# Designing a minibinder against a YueH family protein

The target is a YueH family protein from Staphylococcus auricularis: MKIRALPDAFNHARTYMMHHPDAHVYLIAIPDFEWSIELAEDASQNDVEETLVLHLFSEMDEPQATLLASYISNWIFEDKGANE

The starting binder has 79 residues: SREAPELLRAQLRGLGRADTEEEARELADRILAFVKRFFEEEELDEVIEIVEGFVEEVGDENVRAEARKLIAAVRRLLQ

The two are predicted to dock like this:
Amino acid sequence: MKIRALPDAFNHARTYMMHHPDAHVYLIAIPDFEWSIELAEDASQNDVEETLVLHLFSEMDEPQATLLASYISNWIFEDKGANE
Amino acid sequence: SREAPELLRAQLRGLGRADTEEEARELADRILAFVKRFFEEEELDEVIEIVEGFVEEVGDENVRAEARKLIAAVRRLLQ
């Protein structure tokens, strides 16, 4: 399990990332937003980003959803690269 | 995808909770952007049906007015 504070734009909200290899998912949770999502382990970075935008639209405006989706998808793919 | 209609309904519930005319307009604009991004042309009749159902349920006149504007905007996309 890994933890990062989000950028200033998201009020430094604490974000949790759990890679669950047996279930083939990444779990992302942001408790301050009362929001979480499971993302398929084998999804491409573009697919992850679009899924995040799709689900973040109910929480924030499109520019903010796109920014946050980019941040989270980059983090997941940094994590994947680090564990090779 | 099947998730987009469910998420549209969630956003409409948020619109129904708007406290001001400005907030209602902002949320309706967000819903239109969502529809443009995540629905194909052949799915827009379903969008209209969902928003019409919301219009029938909502009691706030400002929210209803914004929802009707949203329906008109979605119909223009079918042109």

The site comprises the target's helical residues E50, V53, L54, H55, F57, S58, E59, E62 and T66, plus loop residues M60 and D61. The binder meets it with helices 1 and 2. Every effect described here comes from a model's assessment of a predicted complex, so neither structures nor outcomes are measured. Each design makes one binder mutation in the best design so far and is compared with it.

## The two contact helices

Problem: Binder F38, on helix 2, rests against the target's V53, L54 and F57. What does F38Y do?

Solution: Predicted binding is greatly reduced, and the model finds no reliable placement for the binder. The added hydroxyl may be hard to accommodate among these nonpolar side chains.

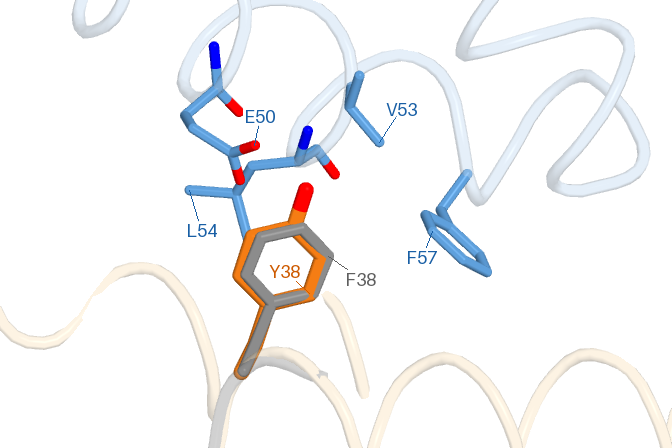
F38Y is laid onto the earlier pose, with the old side chain gray, the new one orange and target residues E50, V53, L54 and F57 blue. The close-ups each come from a single predicted structure, whose polar contacts are dashed; some don't hold up in repeat predictions, and the text doesn't count them.

Problem: Binder E3, on helix 1, hydrogen-bonds to target H55. How does E3N fare?

Solution: It scores below the starting design, with an uncertain pose. Asparagine is shorter and uncharged, and either difference could weaken the link to histidine.

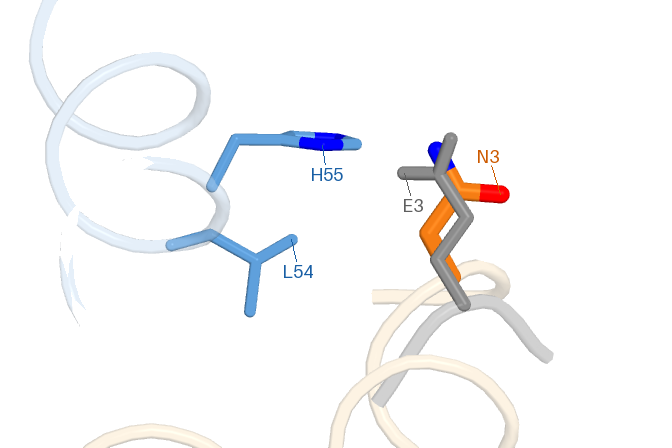
E3N is shown with target L54 and H55.

Problem: Binder Q11, on helix 1, lies against target S58. What follows from Q11L?

Solution: Predicted binding is improved, and Q11L is carried forward. Leucine only grazes target F57 and S58, so contacts alone explain little. A nonpolar side chain that suits helices may sit more comfortably beside the aromatic ring.

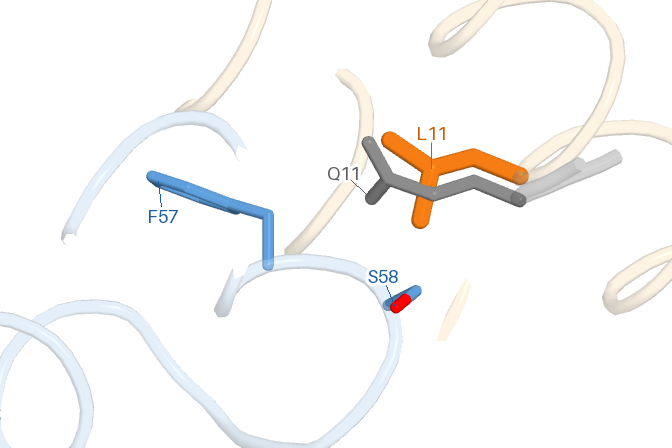
Q11L is shown with target F57 and S58.

Problem: Binder R37, on helix 2, forms salt bridges with target E50 and E62 and leans on V53. What about R37L?

Solution: The calculation strongly disfavors it and yields no dependable complex. Leucine cannot pair with either glutamate, which probably accounts for the loss.

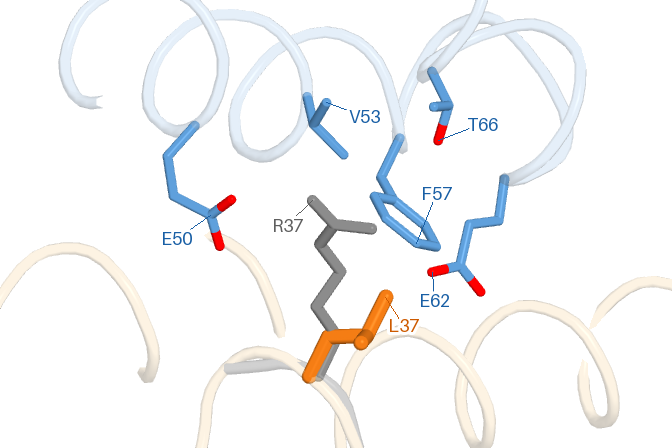
R37L is overlaid on the earlier pose near target E50, V53, F57 and E62.

## The target's loop and the edges of the site

Problem: Binder R30, on helix 2, lies across target F57 and M60 and makes a salt bridge with D61. How does R30P compare?

Solution: It scores far below the best design so far, and its placement is unresolved. Proline removes the charge and lacks a backbone NH, so it may disrupt the helix as well.

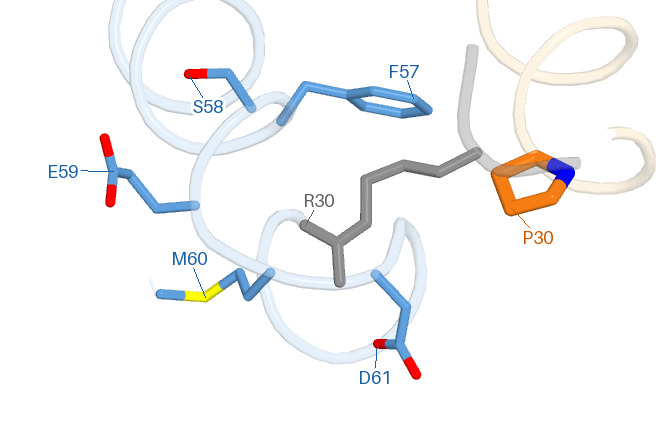
R30P is shown with target F57, M60 and D61.

Problem: R30K keeps the positive charge that faces target D61, beside F57 and M60. What is the effect?

Solution: The mutation is predicted to impair binding, and the pose is again uncertain. Charge alone seems insufficient. Arginine's longer reach and flat guanidinium group may let it pack and form a salt bridge at once.

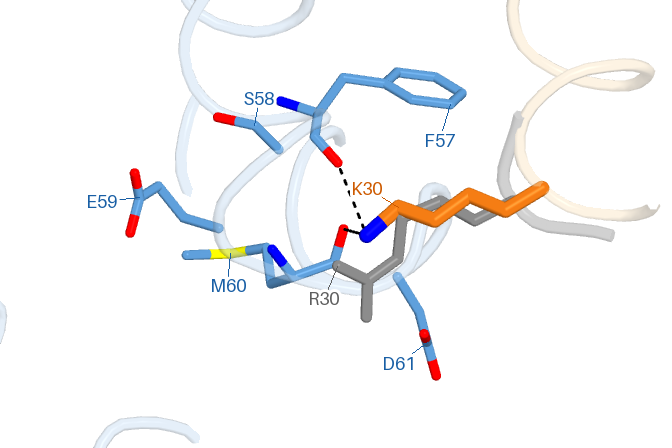
R30K is shown with target F57, M60 and D61.

Problem: E3Q keeps the length of the binder glutamate that bonds to target H55. Where does it score?

Solution: It falls far below the best design so far, without a trustworthy pose. Both neutral amides lose, suggesting that the negative charge matters, whether for H55 or for stabilizing the start of the binder's helix.

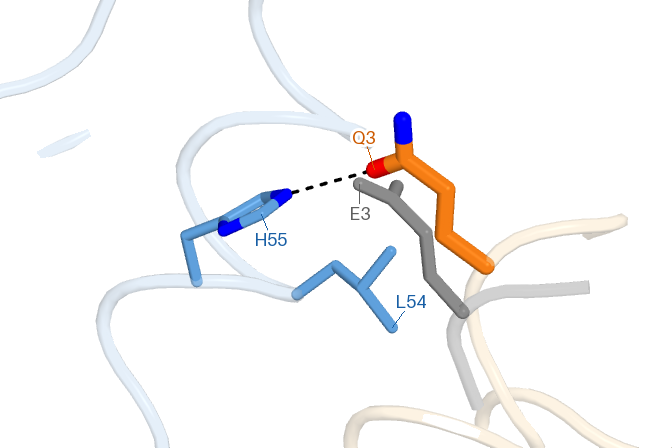
E3Q is shown with target L54 and H55.

Problem: Binder A33, on helix 2, just brushes target F57 and E62. What happens with A33N?

Solution: It is predicted to be highly deleterious, and the model cannot settle on a complex. Asparagine is larger, more polar and less suited to helices than alanine, and any of these could contribute.

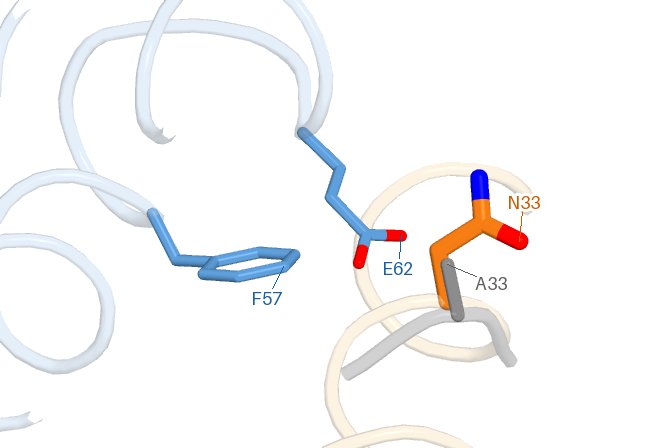
A33N is shown with target F57 and E62.

Problem: Binder L11 lightly touches target F57 and S58. How does its isomer fare in L11I?

Solution: Predicted binding is reduced. Isoleucine makes fuller contact with both residues, so lost packing is not the explanation. Its branch next to the backbone may suit the helix less well.

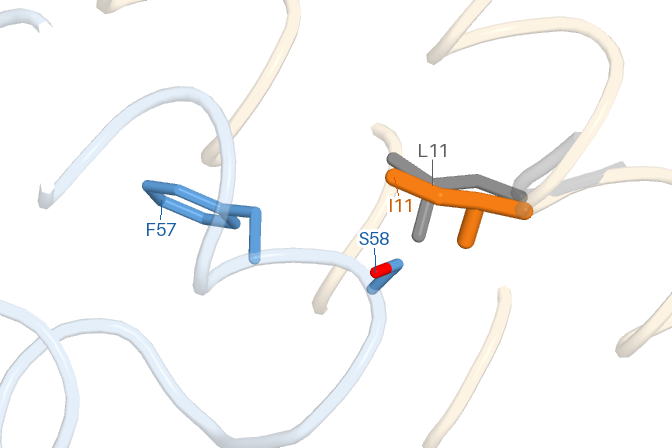
L11I is shown with target F57 and S58.

Problem: R30Y sets an aromatic ring where the binder's arginine meets target F57, M60 and D61. What does the calculation make of it?

Solution: It is strongly disfavored, and no convincing pose emerges. Tyrosine offers a flat surface but no charge. With the lysine result, this suggests that the position needs both arginine's shape and its charge.

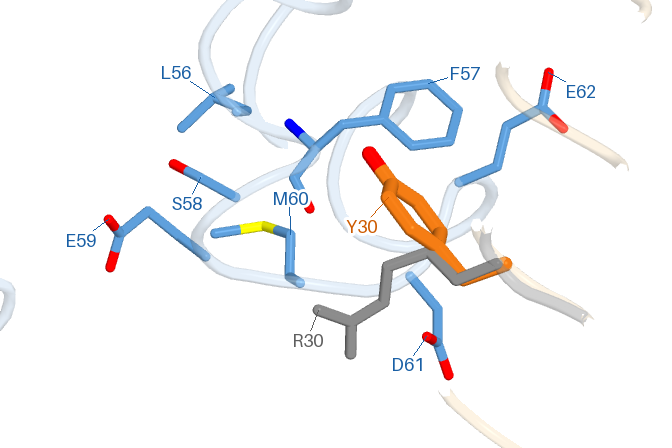
R30Y is overlaid on the earlier pose near target F57, M60, D61 and E62.

## Along helix 1

Problem: L11G removes the binder side chain that skims target F57 and S58. What is the result?

Solution: Predicted binding drops sharply, leaving the binder's position in doubt. Glycine offers nothing to pack with and may also loosen the helix.

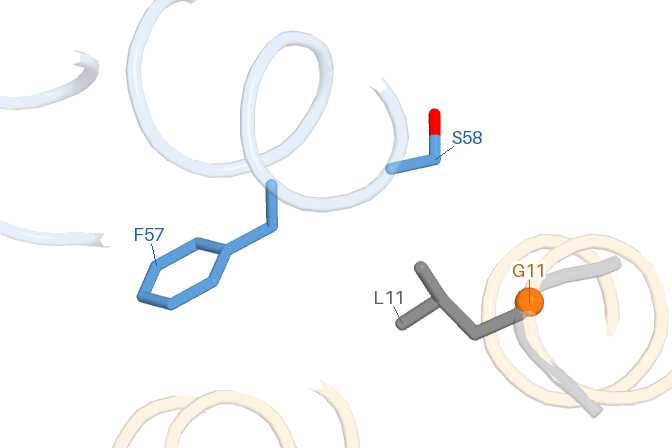
L11G is shown with target F57 and S58.

Problem: Binder A4 has no consistent contact with the target. What does A4V do?

Solution: It is favored by the calculation and joins Q11L in the best design so far. Valine reaches target L54, and its extra methyl groups probably extend the hydrophobic contact.

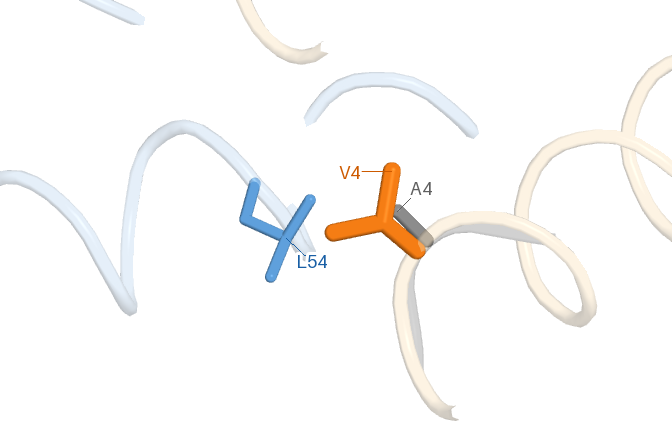
A4V is shown with target L54.

Problem: L11A leaves a methyl group in place of the binder leucine beside target F57 and S58. How does it compare?

Solution: It scores far below the best design so far, with no reliable pose. Alanine suits helices well, so this result and glycine's point to a need for bulk, despite leucine's light contact.

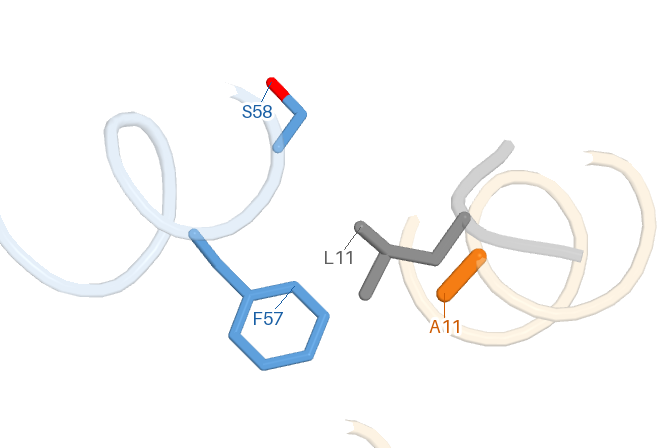
L11A is shown with target F57 and S58.

Problem: Binder L7 sits against target L54 and H55. What follows from L7Q?

Solution: The mutation is predicted to be beneficial and is kept alongside A4V/Q11L. Glutamine gives up the H55 contact, but still packs against target L54 and now hydrogen-bonds to its backbone. That bond likely repays the cost of placing a polar group at the interface.

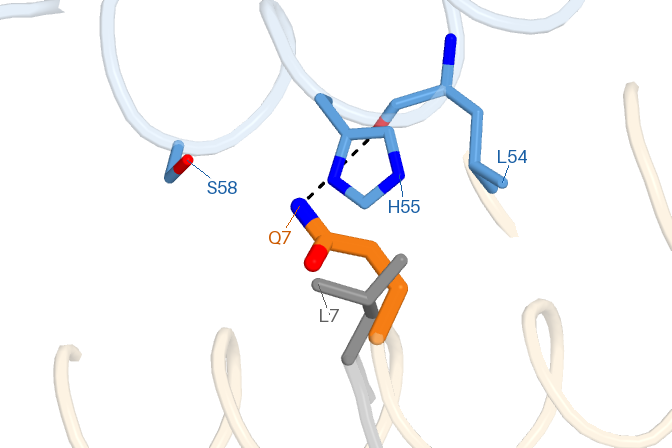
L7Q is shown with target L54, H55 and S58.

## Helix 2 and outlying positions

Problem: A33H puts a ring where the binder's alanine grazes target F57 and E62. What is the effect?

Solution: It is predicted to impair binding. Histidine touches the same two residues just as lightly, so the contacts do not explain the decline. As with asparagine, a larger polar side chain may be a poorer fit for this helical position.

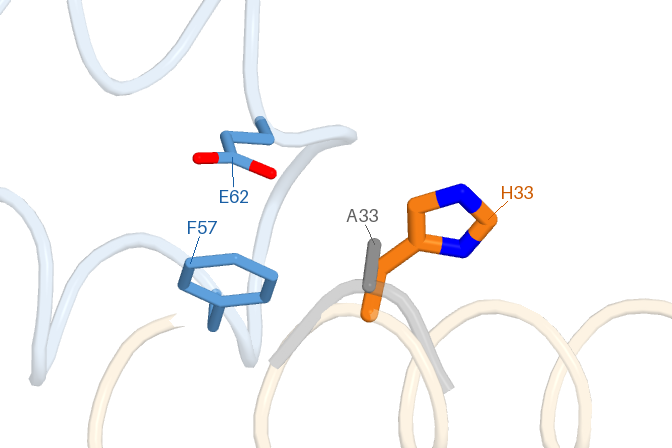
A33H is shown with target F57 and E62.

Problem: Binder F34, on helix 2, contacts both L54 and F57 of the target. How does F34L fare?

Solution: The calculation disfavors it. Leucine keeps the F57 contact but loses L54, and the salt bridge from binder R30 to target D61 also disappears. The larger ring apparently spans the patch and may help hold its neighbors in position.

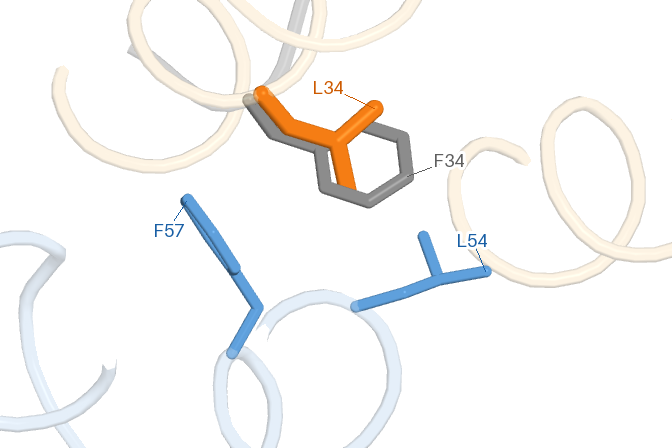
F34L is shown with target L54 and F57.

Problem: Binder R2, on helix 1, makes no lasting target contact. What does the charge reversal R2E do?

Solution: Predicted binding is essentially unchanged, and R2 stays. Glutamate makes no steady contact either, which probably explains why the charge matters so little.

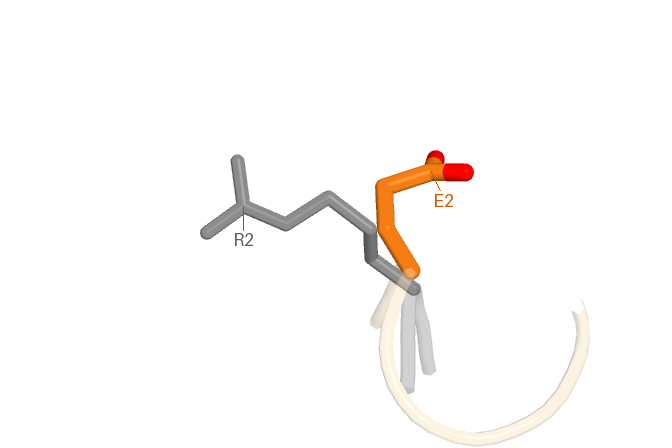
R2E is shown with no target residue close enough to draw.

Problem: F38Q puts an amide where the binder's ring meets target V53, L54 and F57. Where does it score?

Solution: The design lands far below the best design so far, and its pose is uncertain. Like tyrosine, glutamine brings a polar group to a patch that seems to prefer pure hydrocarbon, and it sacrifices the ring too.

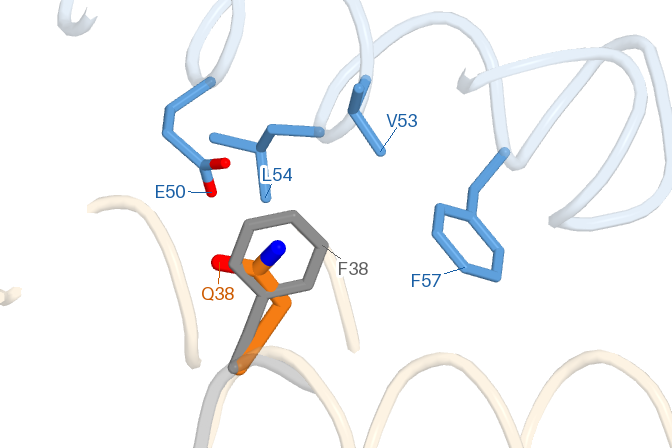
F38Q is overlaid on the earlier pose near target E50, V53, L54 and F57.

Problem: Binder V74, on helix 4, has no regular contact with the target. What about V74I?

Solution: It is predicted to be neutral and is not kept. Isoleucine also stays clear of the target. Binder R37 gains a contact with target F57, but with no evident benefit.

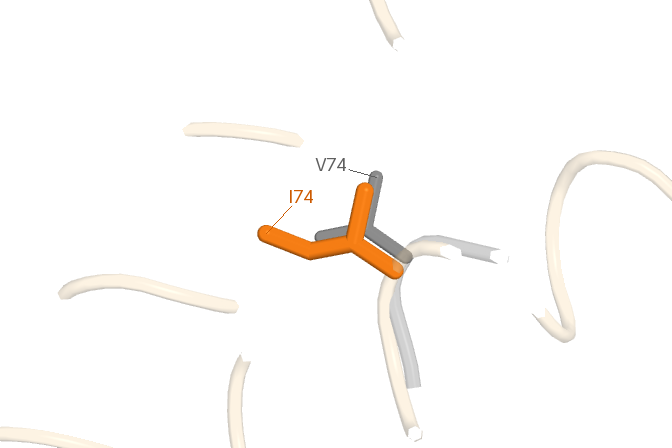
V74I is shown with no target residue near enough to draw.

## The whole interface

The best design overall carries A4V/L7Q/Q11L, scores far above the starting design and has a confidently predicted interface: SREVPEQLRALLRGLGRADTEEEARELADRILAFVKRFFEEEELDEVIEIVEGFVEEVGDENVRAEARKLIAAVRRLLQ

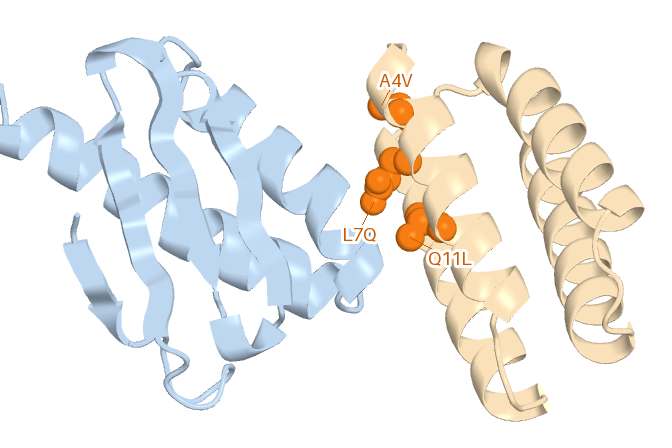
The final complex has the target pale blue, the binder pale orange and the A4V/L7Q/Q11L side chains as orange spheres.

The predictions favor a binder that covers the target's hydrophobic V53, L54 and F57 and pairs with the acidic residues around them. On binder helix 2, that means phenylalanines at 34 and 38 and arginines at 30 and 37. R37 pairs with target E50 and E62. R30 pairs with target D61, packs against F57 and M60, and in the final model also hydrogen-bonds to the F57 backbone.

On binder helix 1, the predictions favor valine at 4 against target L54, glutamine at 7 to bond with that residue's backbone, and leucine at 11, which now packs against target F57 and S58. Glutamate is preferred at binder position 3, although it finally rests on target L54 rather than bonding to H55, leaving the role of its charge uncertain.

In the binder, the calculations argue against polar groups at 38, a smaller side chain at 34, replacing either interface arginine, neutral amides at 3, tiny residues or isoleucine at 11, and larger polar residues in place of A33. The mutations tried at 2 and 74, which make no steady target contact, matter little.